Interviewer: The target is a barstar family protein from an Erysipelotrichia bacterium: MNIYILNGKMFTTKKEAYSYLKRILPLPTYFSNNLDSLYDCLVDYLQNATIILINQKDLLDNLNDYGKNIIDVFEDVTKNVENFTFIKQ

The starting binder is a nanobody, numbered sequentially along its chain: QVQLQESGGGLVQPGGSLRLSCAASGSLFKLYIMGWYRQAPGKQREQVATIMRYEGTEYADSVKGRFTISRDNAKNTVYLQMNSLKPEDTAVYYCNADGGVVRLGGETSWGQGTQVTVSS

The predicted pose of the binder on its target:
Amino acid sequence: MNIYILNGKMFTTKKEAYSYLKRILPLPTYFSNNLDSLYDCLVDYLQNATIILINQKDLLDNLNDYGKNIIDVFEDVTKNVENFTFIKQ
Amino acid sequence: QVQLQESGGGLVQPGGSLRLSCAASGSLFKLYIMGWYRQAPGKQREQVATIMRYEGTEYADSVKGRFTISRDNAKNTVYLQMNSLKPEDTAVYYCNADGGVVRLGGETSWGQGTQVTVSS
């Protein structure tokens, strides 16, 4: 079981969000910095993982609807992968 | 298993437009990769357009700039707007839903098809 902590304060722009995600998560080199690639990579590579998002308000304040879509990707992965947990604080 | 129902086909003159709709059953529509395929008499079924879960789309070269795929997850519906239609676009158009998760045994569903005929 791997635990990854994502800090919403680090999601300042779309570009910085993907740079940050690549630093924290073990995403493969073919990750294409978009929501569809993020979904596929999480499903394929982050099995048996717990993702804890702290400061979600900052993520939403910085990225608005795109921030909601990022959160939706993580939530949607929980619907398709039994050993993937997503916690928002 | 998702059930798919196409509509919007018909007879149209060259240069005309049609909008195809595909209604899907099921609460997991958002998680499917949706697409439109077509098959003309005597030819193999070919991809026309695909729309990913969140933001990606893909088009066959022969329809780029003329056709637009879109989806409305609230209505469990995918659309194909077809503009500047040509006789070569004449085919039966099929809606496709692909669950995409190979590890969990991906689920693929097809509609019954809707005829598009482009003729003078």

How does it sit?

Designer: All structures and outcomes here are computed rather than measured. The binder's CDR2 loop, from M52 to G56, gathers around the target's helical D36, with several backbone hydrogen bonds to it. In CDR1, K30 and L31 meet the target's D76, and K30 also pairs with D72. CDR3 reaches the target's V43, Q47 and N80. This design is the template until a candidate beats it.

Interviewer: Is R53D/Y54W/G56N, in CDR2, a gain, a loss or neutral?

Designer: A large predicted loss, with no reliable docking. The binder's R53 forms a salt bridge with the target's D40, which aspartate would likely repel, and tryptophan may crowd the site of Y54. The three mutations share the result.

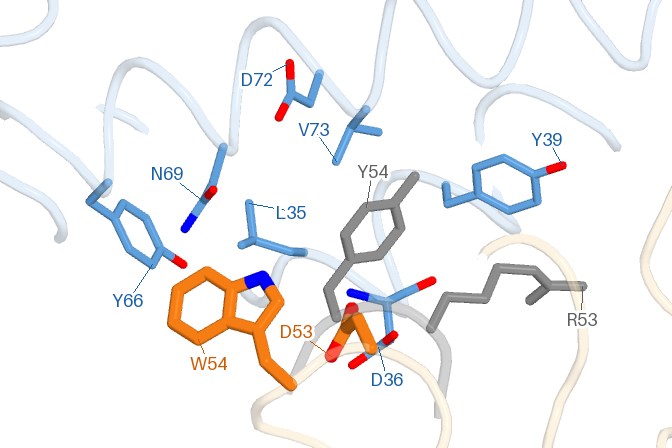
Y54W and R53D laid onto the template's pose near target L35, D36 and Y39, with old side chains gray, new ones orange and target residues blue. Only one of the repeated predictions is pictured each time, with dashes for its possible hydrogen bonds; only those that persist from model to model count as bonds in the text.

Interviewer: Is K30R/G99F/G100S an upgrade?

Designer: No, it's a predicted sideways move. R30 keeps the salt bridges to the target's D72 and D76 but nears the positive K79. In CDR3, F99 and S100 only graze the target's N80, and L104 stops packing there.

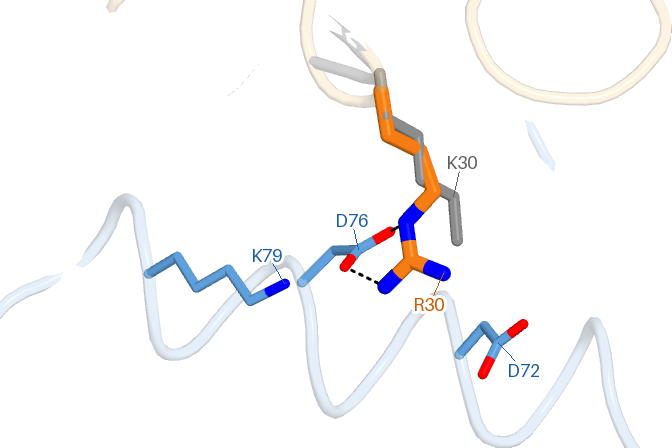
K30R beside target D72, D76 and K79.

Interviewer: Is Y54L/G56A/L104V worth synthesizing for tighter binding?

Designer: No, it's predicted to bind far worse. All three original residues touch the target, Y54 and G56 at D36 and L104 at N80. The candidate finds no convincing pose, and this result cannot separate the mutations.

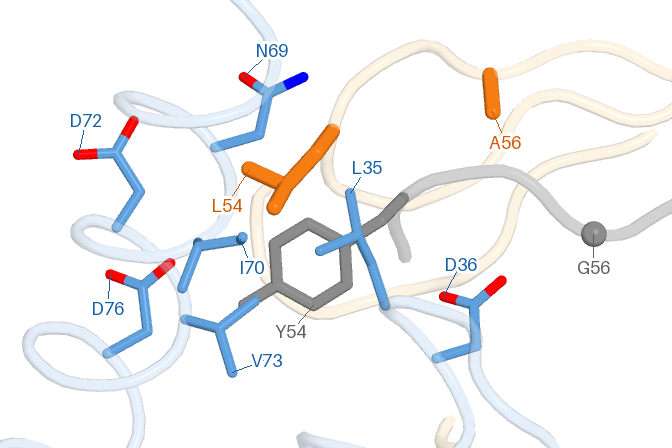
Y54L and G56A near target L35, D36 and V73.

Interviewer: Does Y54L alone gain or lose affinity?

Designer: It loses a great deal of predicted affinity, and the pose becomes uncertain. The tyrosine rests against the target's L35, D36, Y39 and V73 and hydrogen bonds to D76. Leucine has neither ring nor hydroxyl, so it probably cannot do either job as well.

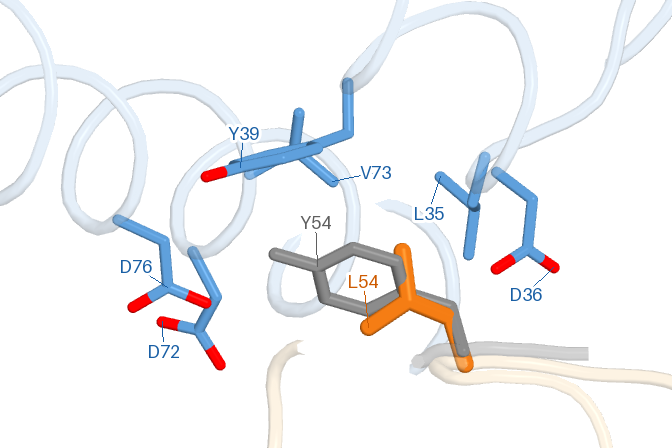
Y54L among target L35, Y39, V73 and D76.

Interviewer: Would I regret ordering Y54R?

Designer: Probably; predicted binding gets much worse, with no trustworthy pose. Arginine might seem suited to the target's nearby aspartates, but it likely puts a charge where L35, Y39 and V73 favor a ring.

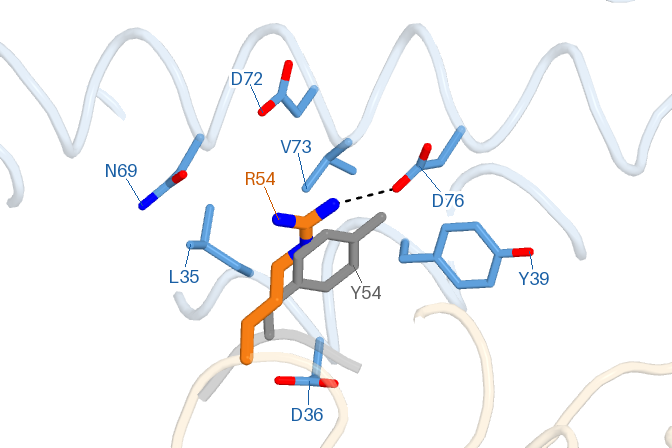
Y54R near target L35, D36, Y39 and D76.

Interviewer: Your call on R103L, in CDR3: keep, cut or indifferent?

Designer: Indifferent; predicted binding is flat. Arginine's hydrogen bond to the backbone of the target's V43 and its packing on Q47 disappear. Leucine settles against N80 instead, while the binder's V101 and L104 lose their packing there. The template stays.

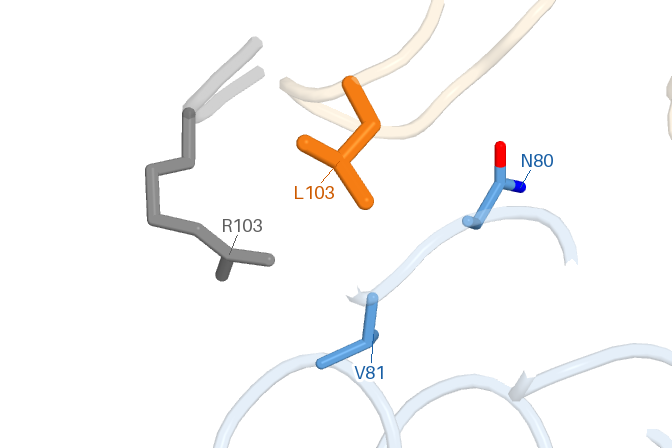
R103L near target N80 and V81, with the old binder laid onto the new pose.

Interviewer: How would you label K30R/G56N/D98Y?

Designer: A predicted gain, and it becomes the template. N56 keeps the backbone bond to the target's D36 and adds hydrogen bonds to N34 and D36, which an amide side chain can offer and glycine cannot. R30 retains both salt bridges, Y98 in CDR3 has no lasting contact, and L104 slips off N80. The new bonds are a plausible cause, but no mutation is tested alone.

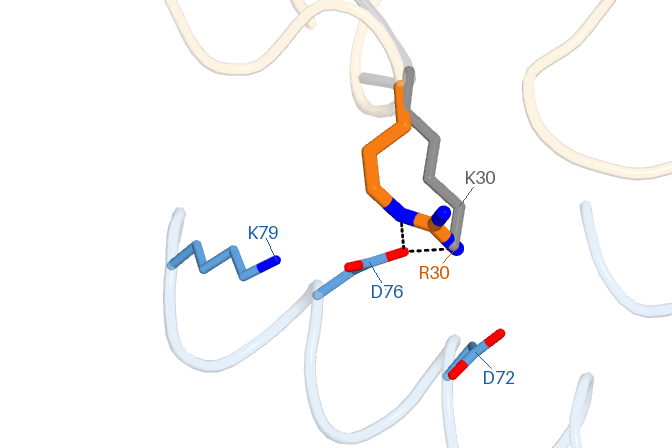
K30R next to target D72, D76 and K79.

Interviewer: Is V101G an upgrade over that template?

Designer: Yes, a predicted upgrade, and it carries forward. Valine only brushes the target's N80, and glycine brushes V43 and N80. Nearby, the binder's R103 gains a backbone hydrogen bond to N80, so removing the branched side chain may let CDR3 fit better.

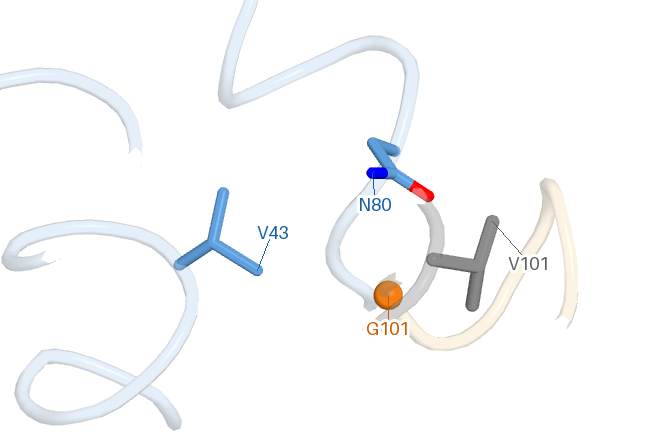
V101G near target V43 and N80.

Interviewer: Is L31D, in CDR1, worth making?

Designer: No, it's expected to bind far worse. Leucine packs against the target's D76, whereas aspartate merely grazes N80, plausibly repelled by D76. The binder also loses a hydrogen bond from N56 to D36 and the backbone bond from R103 to N80.

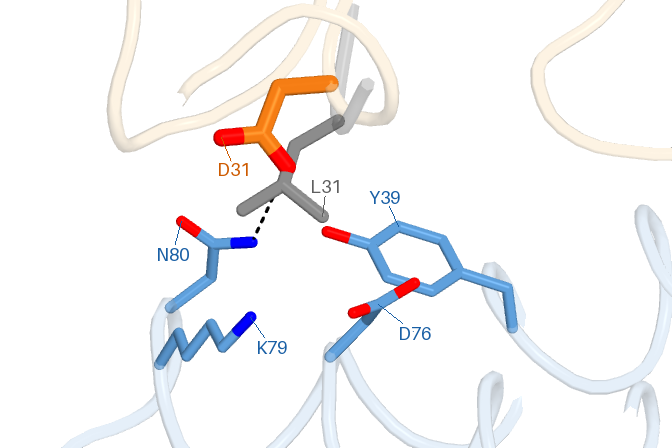
L31D near target Y39, D76, K79 and N80.

Interviewer: Does L104E gain or lose affinity?

Designer: It loses predicted affinity. In this template L104 lies against the target's N80, but glutamate holds no steady contact. The binder's R103 gives up K79 and N80 for a salt bridge with D44, which apparently doesn't compensate.

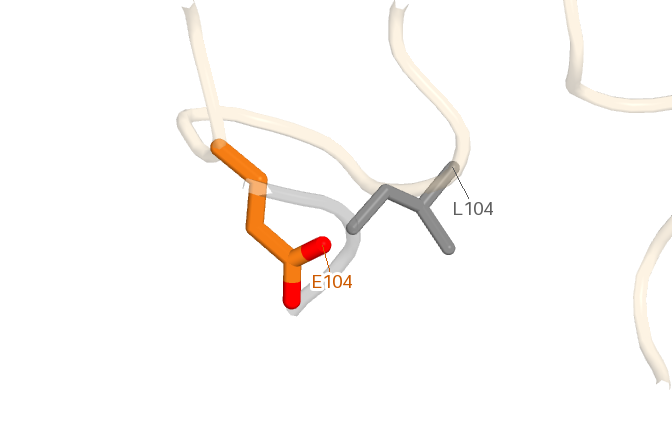
L104E, with the old binder laid onto the new pose and no target residue close enough to draw.

Interviewer: Is Y54F/N56G/R103K something I'd regret ordering?

Designer: Probably; modelled binding gets much worse. F54 preserves the ring's packing but lacks the hydroxyl for bonding to the target's D76. G56 retains only its backbone bond to D36. K103 still engages N80 but drops the hydrogen bond to K79's backbone. The lost polar contacts likely matter, though their shares are unknown.

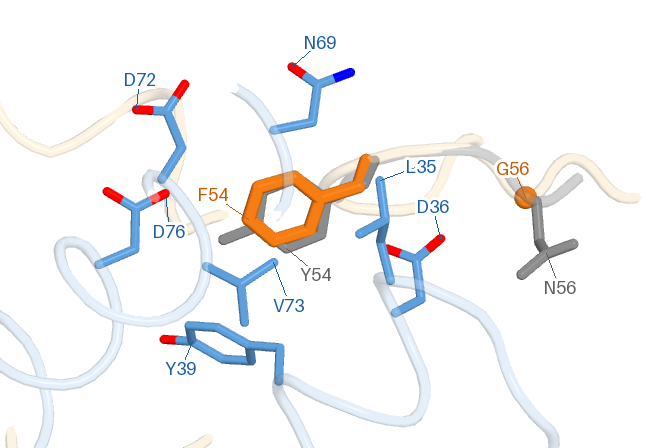
Y54F and N56G around target L35, D36, Y39 and D76.

Interviewer: Keep, cut or indifferent on R53E?

Designer: Cut; predicted binding worsens sharply, and no dependable pose remains. Arginine packs against the target's Y39 and pairs with D40. Glutamate reverses the charge beside D36 and D40, probably turning attraction into repulsion.

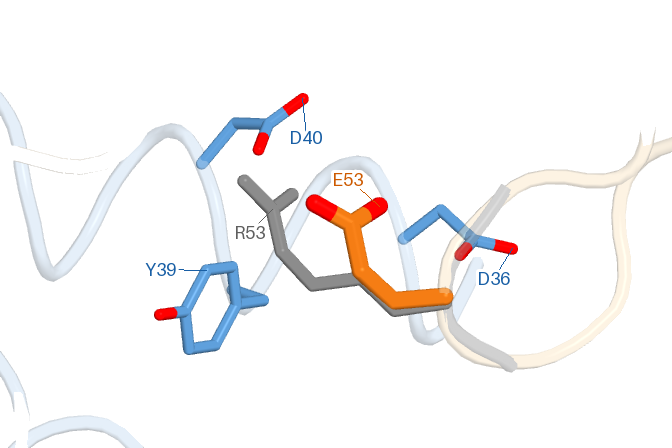
R53E beside target D36, Y39 and D40.

Interviewer: And R103L on the current template: gain, loss or neutral?

Designer: A predicted loss. Leucine keeps backbone bonding to the target's N80 and touches E82, but gives up arginine's packing on K79 and hydrogen bond to its backbone. The same mutation is neutral on the starting design, where R103 lies elsewhere, so its effect seems to depend on how CDR3 sits.

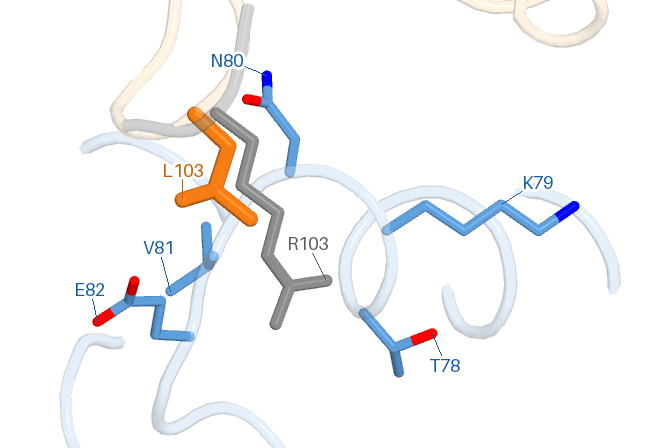
R103L near target K79, N80 and E82.

Interviewer: Is V102G an upgrade?

Designer: Yes, the predictions favor it, and it becomes the template. Valine has only a glancing contact with the target's N80, and glycine is similarly light on V43 and N80. However, the binder's G101 gains a backbone hydrogen bond to N80. Extra flexibility may help the loop bring its backbone into place.

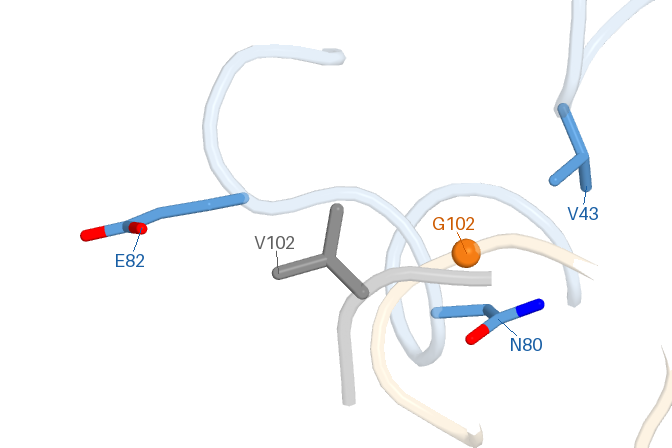
V102G near target V43, N80 and E82.

Interviewer: Is L104H worth synthesizing?

Designer: No, predicted binding is far worse. L104 now both packs against the target's N80 and bonds to it through its backbone, and histidine sustains neither contact. As with glutamate, a more polar side chain seems unable to hold this position.

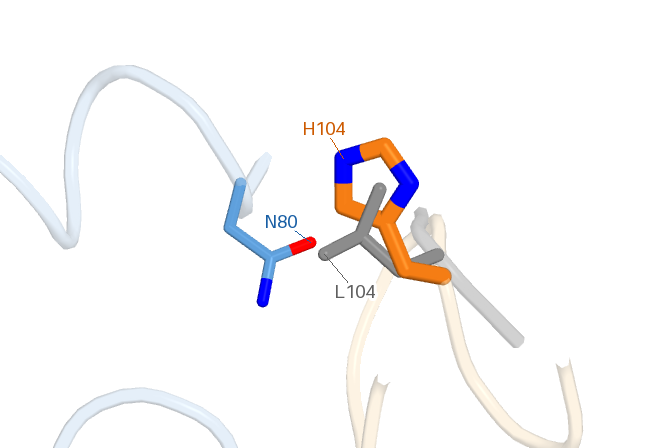
L104H near target N80.

Interviewer: Does G101S gain or lose affinity?

Designer: Neither; predicted affinity is conserved. Serine keeps the backbone bond to the target's N80 and adds a hydrogen bond to D44, with no evident benefit. Its small side chain seems tolerated, and the template keeps glycine.

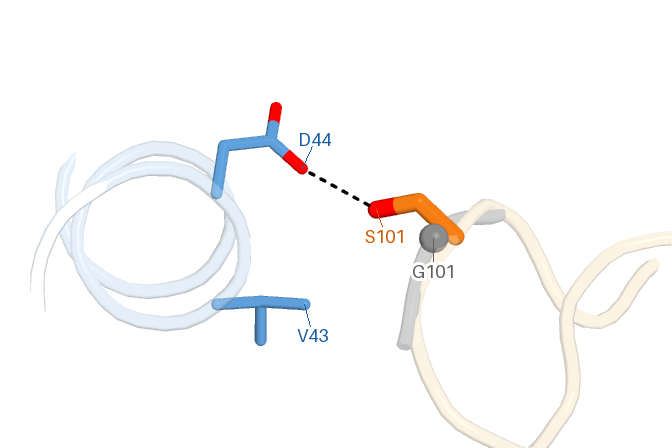
G101S beside target V43 and D44.

Interviewer: Would I regret ordering Y54K?

Designer: Probably; predicted binding falls steeply, and the docking is unreliable. A flexible, charged lysine likely cannot replace the ring's broad packing against the target's L35, Y39 and V73.

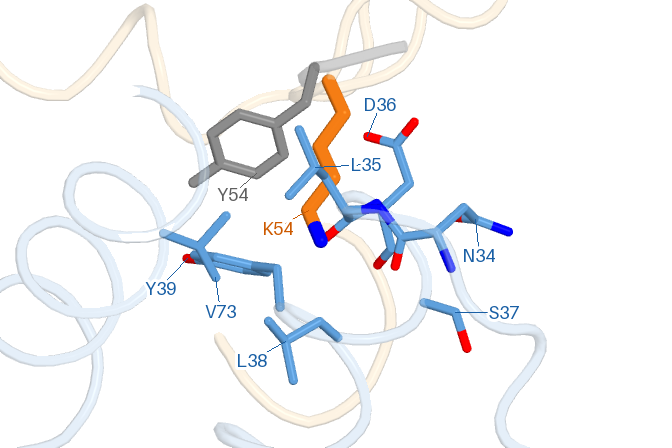
Y54K laid onto the template's pose near target L35, D36, Y39 and V73.

Interviewer: Which design comes out best?

Designer: The one carrying K30R/G56N/D98Y/V101G/V102G, which has a confidently modelled interface and is predicted to bind far better than the start: QVQLQESGGGLVQPGGSLRLSCAASGSLFRLYIMGWYRQAPGKQREQVATIMRYENTEYADSVKGRFTISRDNAKNTVYLQMNSLKPEDTAVYYCNAYGGGGRLGGETSWGQGTQVTVSS

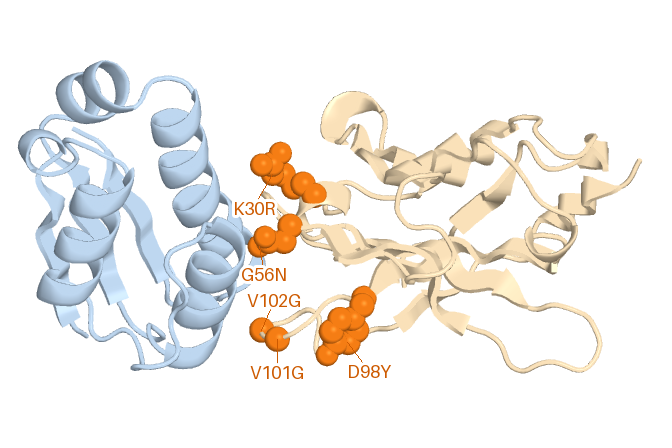
The final complex, with the target pale blue, the binder pale orange and side chains that differ from the start as orange spheres.

Interviewer: What does this target want from a binder?

Designer: The predictions favor a CDR2 whose backbone bonds to the target's D36. The binder's position 53 wants arginine facing D40, and 54 wants tyrosine, with its ring against L35, Y39 and V73 and its hydroxyl toward D76. E55 bonds to the target's Y66 and L35 backbone. Asparagine at 56 adds bonds to N34 and D36, though its benefit isn't isolated.

In CDR1, the favored designs have a positive residue at 30 for the target's D72 and D76, and leucine at 31. In CDR3, they have small residues at 101 and 102, arginine at 103 and leucine at 104, with the loop's backbone bonding to the target's N80.

The predictions argue against acidic residues at 31 and 53, leucine or positive charges at 54, and glutamate or histidine at 104. They also suggest that an extra contact with the target's D44 is no gain in itself.